# Mutating a nanobody against a Streptomyces BsuPI domain protein

The target was an intracellular proteinase inhibitor BsuPI domain-containing protein from Streptomyces, possibly a single domain of it.

Target sequence: MRSVKESYRPDEKPKFELVVKNSGGSACKVNFGATAAMFVITDDKGEEHVWNSGDCVRGTGAVLFEVPGSGETKRTVEWDRRRSAPQCATPSGPTAAVPGTYRVEVKVAGVTDRTEFTLEKA

Starting nanobody (VHH, 118 residues): EVQLVESGGGLVQPGGSLRLSCAASDYTFSDYDFGWYRQAPGKGREFVAAIETDGSTDYADSVKGRFTISRDNSKNTVYLQMNSLRAEDTAVYYCAAGRKGSLGFDYWGQGTQVTVSS

Co-folded model of the target and the binder:
Amino acid sequence: MRSVKESYRPDEKPKFELVVKNSGGSACKVNFGATAAMFVITDDKGEEHVWNSGDCVRGTGAVLFEVPGSGETKRTVEWDRRRSAPQCATPSGPTAAVPGTYRVEVKVAGVTDRTEFTLEKA
Amino acid sequence: EVQLVESGGGLVQPGGSLRLSCAASDYTFSDYDFGWYRQAPGKGREFVAAIETDGSTDYADSVKGRFTISRDNSKNTVYLQMNSLRAEDTAVYYCAAGRKGSLGFDYWGQGTQVTVSS
Repeated sequence: MRSVKESYRPDEKPKFELVVKNSGGSACKVNFGATAAMFVITDDKGEEHVWNSGDCVRGTGAVLFEVPGSGETKRTVEWDRRRSAPQCATPSGPTAAVPGTYRVEVKVAGVTDRTEFTLEKA
Repeated sequence: EVQLVESGGGLVQPGGSLRLSCAASDYTFSDYDFGWYRQAPGKGREFVAAIETDGSTDYADSVKGRFTISRDNSKNTVYLQMNSLRAEDTAVYYCAAGRKGSLGFDYWGQGTQVTVSS
């Protein structure tokens, strides 16, 4: 997984590109549904919670993507720059994420990957 | 930018039906996934139903078989048909929208009250 840009202007939404590779000989399916894939955004040290895909799920069903045998598939996802809290609660303090350096981590199909990105000052 | 306005809430007896509407202000409506959420007093907001750009639907277990989400791209409107209503369905119902590929829903309506009471 990579961030499409290293830094984002205040009017831009961060985008992340995931590349899922299949080294097996036959096609497989990967579940990107909210119960099988998790995205977490924290500060650059991984210490402060910013956003978690499990806080306000978009659905409970499987979202299956086919990955060709000995091939790959790409998926780009976007974050709205808003902090989250469990059960779709309103976070304490400002909803918008402040300028700074952030870490995004994804866990899907038993694989964990992470990258960093920056939200620019106005 | 998408603005969402919910309507159709009200007071209904147990076993009754209501149809909620969510009108979207953006002509790119067909590029968005939509969802319905609800929040009972003193509780967190919970997922109810979602509909994708391709028409695929998903439901919380507590509403399967009773609620139906649908969309009409020609009217820029999302619907939630609620049948066999129960007291536990009492909540403020929120419409939400997000672009295909967004990690979460980006836009939220102000909500419409549904009260199921005898």

The target site combined strand residues, including F39, W51, V77 and E78, with loops carrying C56 to G61, D80, R82 and C88. Numbering ran sequentially along each chain, without an antibody scheme. All structures and outcomes were computed, and none was measured. The starting nanobody, which could not be placed reliably on the target, served as the first working design.

## Design 1: L to I at position 103, G to W at position 104

Both mutations lay in the binder's third complementarity-determining loop (CDR3), where no contacts could be assigned. The predicted interaction with the target suffered. The pose remained uncertain and offered no explanation.

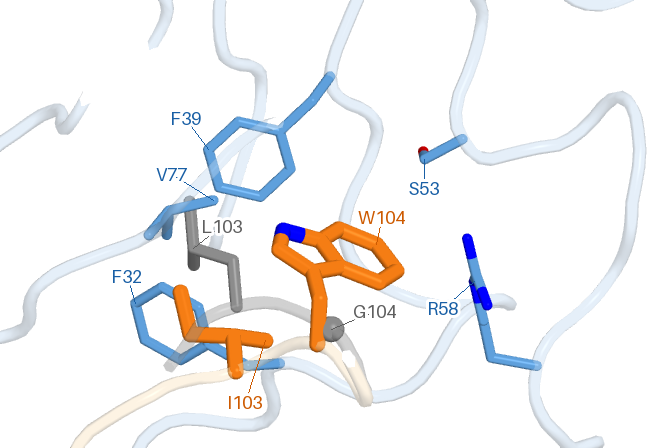
L to I at 103 and G to W at 104, with the old binder overlaid on the new pose, old side chains gray, new ones orange, and target F39, S53, R58 and V77 blue. Here and below, any dashes link polar atoms that lie close in one sampled model; some don't hold up in repeat predictions, and the text doesn't count them.

## Design 2: D to N at position 58, S to D at position 102

This pair removed a negative charge from CDR2 and added one to CDR3, at positions with no known partners. The binder showed a predicted loss in affinity, again without a dependable pose to interpret.

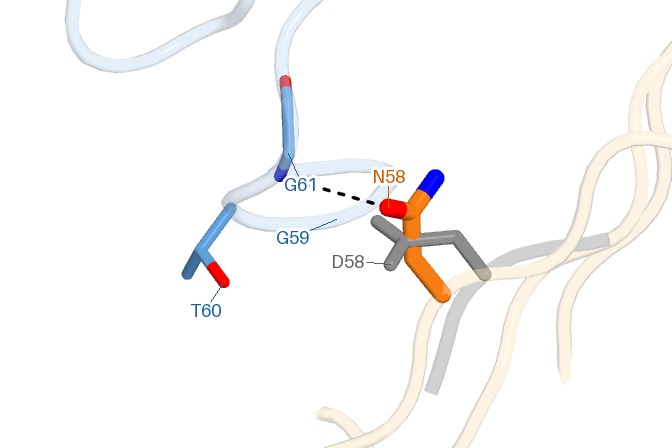
D to N at binder position 58, beside target G59, T60 and G61.

## Design 3: D to S at position 106

Binder D106 in CDR3, also without assignable contacts, became a small neutral serine. The variant was predicted to be strongly affinity-enhancing and became the working design. A clear pose emerged, with S106 lying against target D80, hydrogen bonding to it, and using its backbone to bond to target R82. The aspartate had probably been repelled by D80.

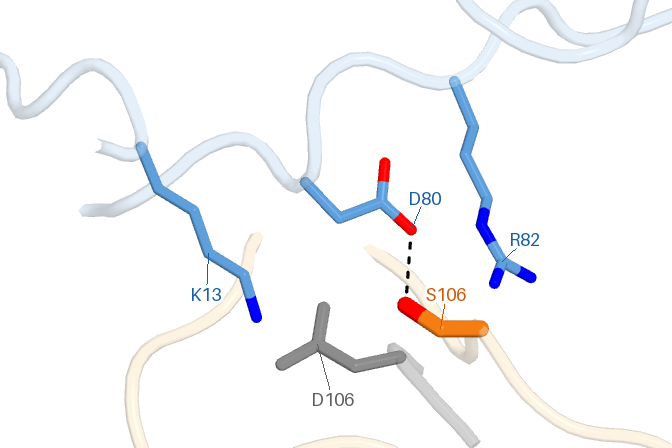
D to S at position 106, with target K13, D80 and R82.

## Design 4: G to Y at position 104

Binder G104 had only grazed target W51 and R58. Tyrosine brought a large computed regression from the working design. The pose became uncertain, suggesting that this part of CDR3 lacked room for a ring or needed a flexible backbone.

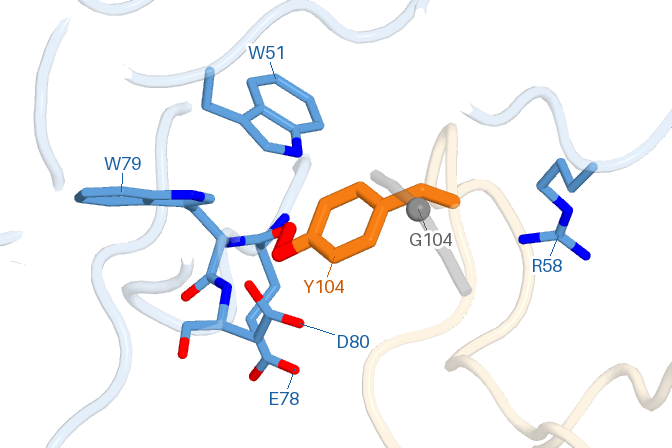
G to Y at position 104, with target W51, R58 and E78 to D80.

## Design 5: S to R at position 102, S to I at position 106

Binder S102 had hydrogen bonded to target R58, and S106 to target D80 and R82. The mutations were predicted to make the nanobody bind far worse. No reliable pose remained. Arginine may have repelled R58, and isoleucine lacked serine's hydroxyl, but the two effects could not be separated.

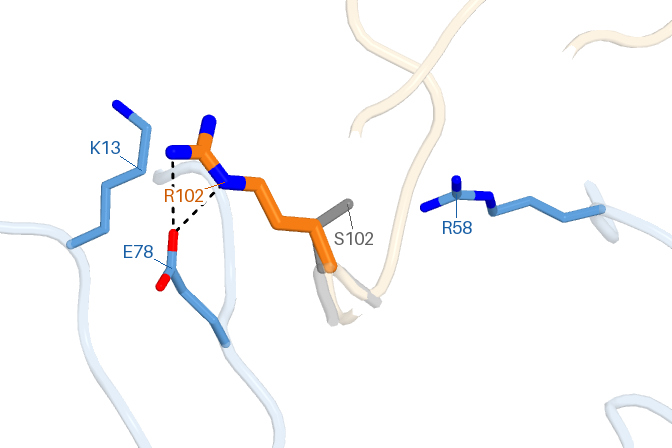
S to R at position 102, with target K13, R58 and E78.

## Design 6: G to N at position 101, L to I at position 103

Both CDR3 residues had made backbone hydrogen bonds with target E78, and L103 had nestled among target F16, F39, W51, V77, E78 and W79. With these mutations, binding was expected to weaken. The backbone bonds survived, but I103 no longer packed against F16 or E78. Binder S102 lost a hydrogen bond to target R58, while binder R99 gained one. Isoleucine, branched nearer the backbone, may have fitted less well, though neither mutation was tried alone.

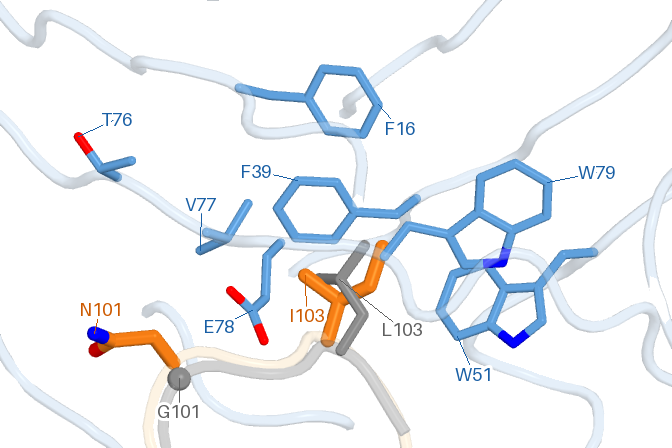
G to N at 101 and L to I at 103, with target F16, F39, W51 and T76 to W79.

## Design 7: F to S at position 105

Binder F105 in CDR3 had rested against target R58. With serine, the modelled interaction suffered badly. The pose was no longer dependable, plausibly because serine could not replace the broad surface that a ring offers an arginine.

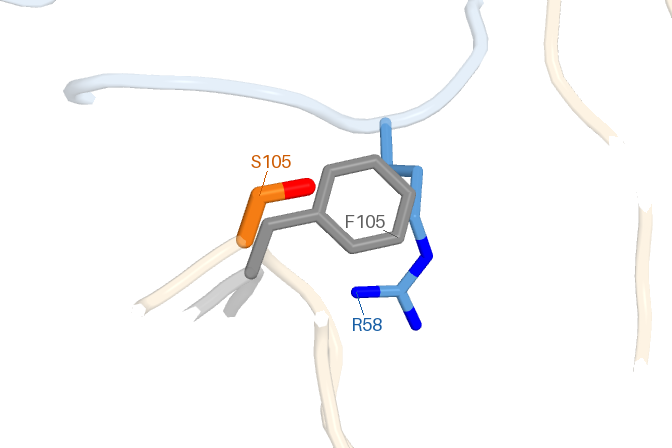
F to S at position 105, beside target R58.

## Design 8: L to G at position 103

This mutation removed the binder side chain that had occupied the hydrophobic patch around target F39, W51 and V77. Predicted affinity fell far below that of the working design. The binder could not be placed with confidence, probably reflecting lost nonpolar burial and a floppier loop.

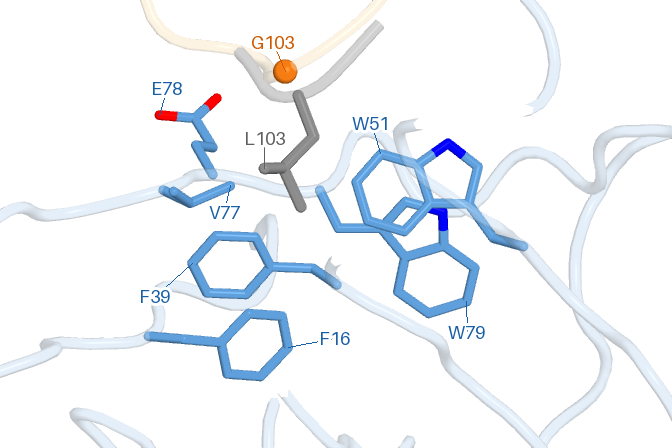
L to G at position 103, with target F16, F39, W51 and V77 to W79.

## Design 9: D to F at position 33

Binder D33 in CDR1 had formed a salt bridge with target R58. The variant was computed to be affinity-lowering. F33 lay against R58 and binder E52 took up a salt bridge to it, but binder F47 and S102 each lost a contact with that arginine, and binder Y59 lost a backbone bond to target T60. Packing apparently could not substitute for a well-placed negative charge.

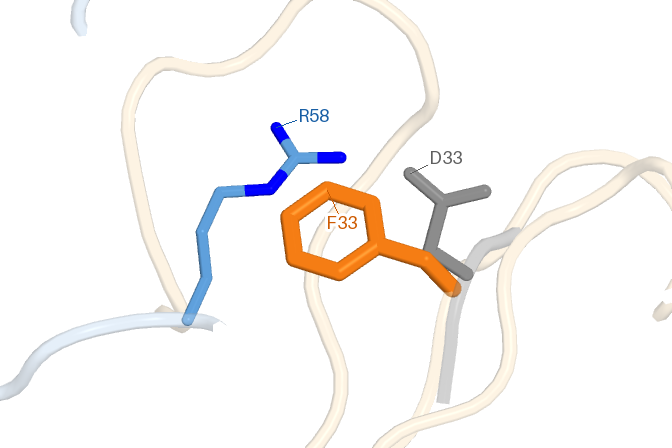
D to F at position 33, beside target R58.

## Design 10: D to T at position 58, F to D at position 105

Binder D58 had touched target G59 and hydrogen bonded to T60 and G61, while F105 had leaned on target R58. The result was a large predicted regression. No trustworthy pose remained. Losing the ring might have sufficed, as in design 7, so threonine's effect was unclear.

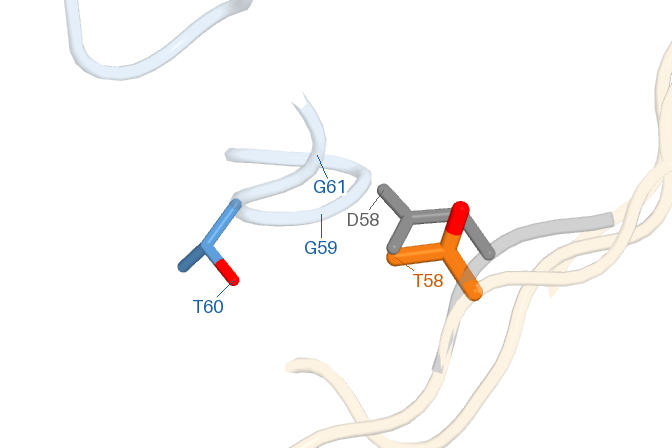
D to T at binder position 58, with target G59, T60 and G61.

## Design 11: E to K at position 52, G to S at position 104

Binder E52 in CDR2 had lacked a steady partner, and G104 had just brushed target W51 and R58. The mutations were predicted to make the nanobody bind better, and both entered the working design.

S104 touched target C56 and hydrogen bonded to W51 and, through its backbone, R58. K52 found no lasting contact. Binder A50 and R99 gained contacts with target R58, and R99 formed a salt bridge with target E78, while some contacts with target T60 disappeared. Either serine's bonds or an indirect effect of the charge reversal could have contributed.

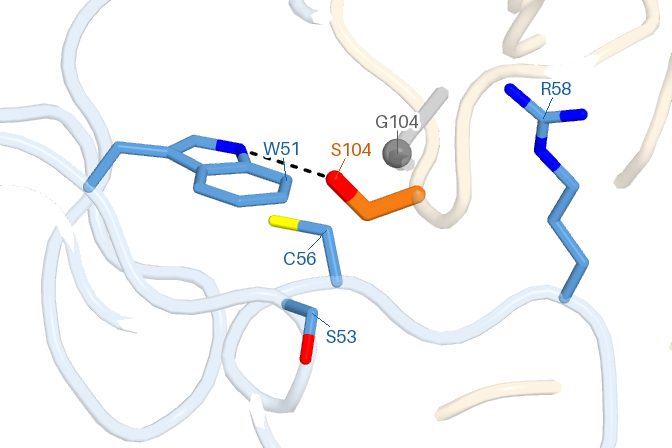
G to S at position 104, with target W51, S53, C56 and R58.

## Design 12: K to L at position 52, F to Y at position 105

Binder K52 had made no consistent contact, while F105 had touched target R58 and shared a backbone hydrogen bond with target C56. Binding was expected to weaken with this pair. Y105 kept R58 but lost the C56 bond, and binder R99 lost its salt bridge, although packing with target T60 returned. The added hydroxyl may have shifted CDR3, but leucine's role could not be excluded.

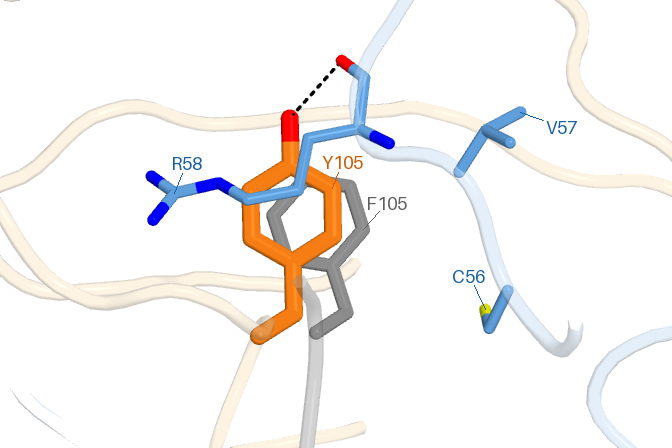
F to Y at position 105, with target C56, V57 and R58.

## Design 13: G to E at position 101

Binder G101 had paired backbone to backbone with target E78. With glutamate, the predicted interaction was essentially unaffected, and the working design kept glycine. E101 retained the bond and packed against E78, a gain perhaps offset by their like charges.

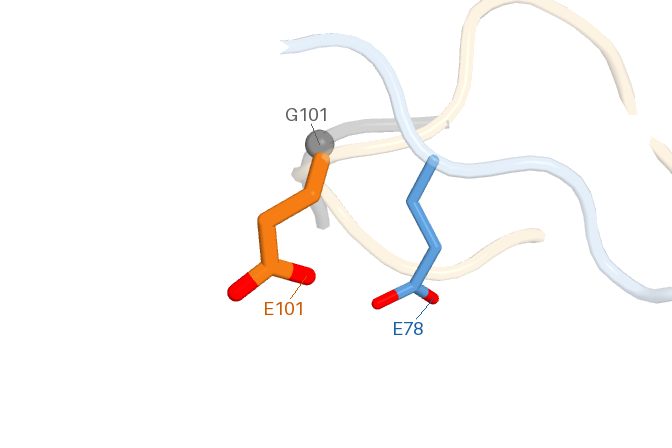
G to E at position 101, beside target E78.

## Design 14: G to N at position 101, S to G at position 104

Binder G101 had bonded to the backbone of target E78, and S104 had contacted target W51, C56 and R58. The binder showed a predicted gain in affinity and became the working design.

N101 and G104 kept the backbone bonds to E78 and R58, although serine's other contacts vanished. Binder S102 gained packing with target E78 and a hydrogen bond to target D80, which binder Y107 now also touched. The loop may have settled more favorably, though neither mutation could be credited alone.

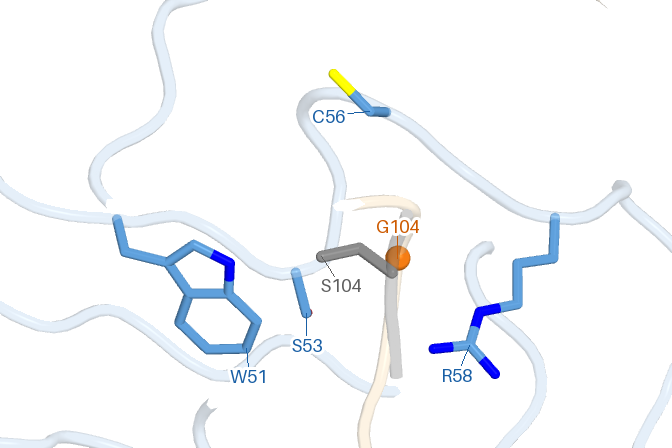
S to G at position 104, with target W51, S53, C56 and R58.

## Design 15: S to N at position 102, G to Q at position 104

Binder S102 had hydrogen bonded to target R58 and D80 and touched E78, while G104 had bonded to R58 through its backbone. The variant was modelled as affinity-lowering. N102 traded the side-chain bond to R58 for one to E78, and Q104 reached target W51, W79 and D80. Binder D33 and A50 lost their packing against R58, so the new contacts may have come at that arginine's expense.

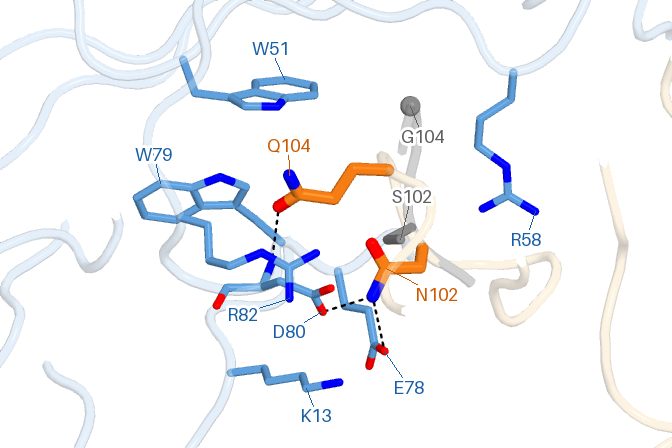
S to N at 102 and G to Q at 104, with target W51, R58 and E78 to D80.

## Design 16: G to R at position 104, F to M at position 105

Binder G104 had bonded to target R58, and F105 had contacted target C56, V57 and R58. The prediction was a regression from the working design. R104 formed a salt bridge with target D80 but sat near the positive R82 and lost the backbone bond to R58. M105 kept only the R58 contact, and binder D33 and A50 again lost their packing there. Bulk, repulsion or the missing ring could each have been responsible.

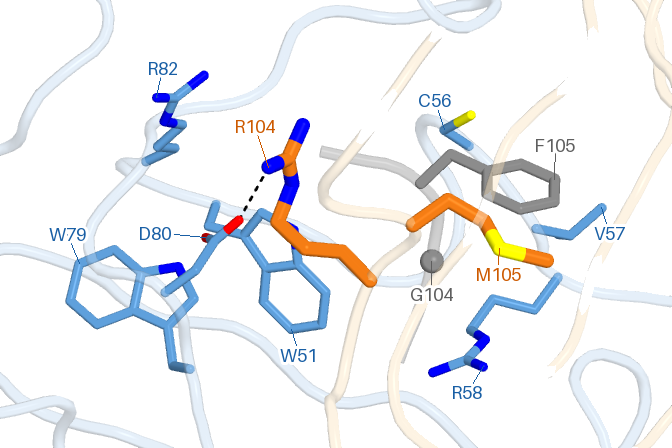
G to R at 104 and F to M at 105, with target W51, C56 to R58, D80 and R82.

## Combined mutations: E to K at 52, G to N at 101, D to S at 106

Design 14 was the best overall, with a confidently modelled interface and far better predicted binding than the start.

Final sequence: EVQLVESGGGLVQPGGSLRLSCAASDYTFSDYDFGWYRQAPGKGREFVAAIKTDGSTDYADSVKGRFTISRDNSKNTVYLQMNSLRAEDTAVYYCAAGRKNSLGFSYWGQGTQVTVSS

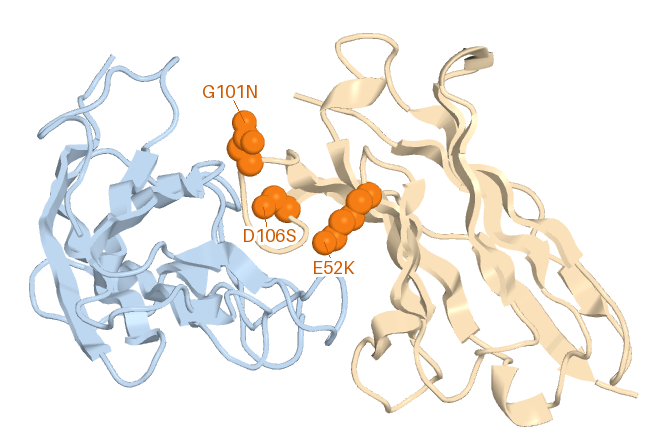
The whole final complex, with the target pale blue, the binder pale orange and side chains that differ from the start as orange spheres.

The predictions favored a binder that surrounded target R58, with aspartate at 33 for charge pairing, serine at 102 for hydrogen bonding and phenylalanine at 105 for packing. They also favored leucine at 103 in the hydrophobic patch and a small, neutral hydrogen bond donor at 106 beside target D80. Binder D58 held the target's G59 to G61 loop, while framework Y37, R45 and W108 met target C88.

Position 101 bonded through its backbone and accepted some variety, whereas 104 did best with glycine or serine. Lysine at 52 was carried along without an isolated benefit. The predictions argued against an acid at 106, bulk at 104, and replacing D33, L103 or F105, even where a mutation created new contacts.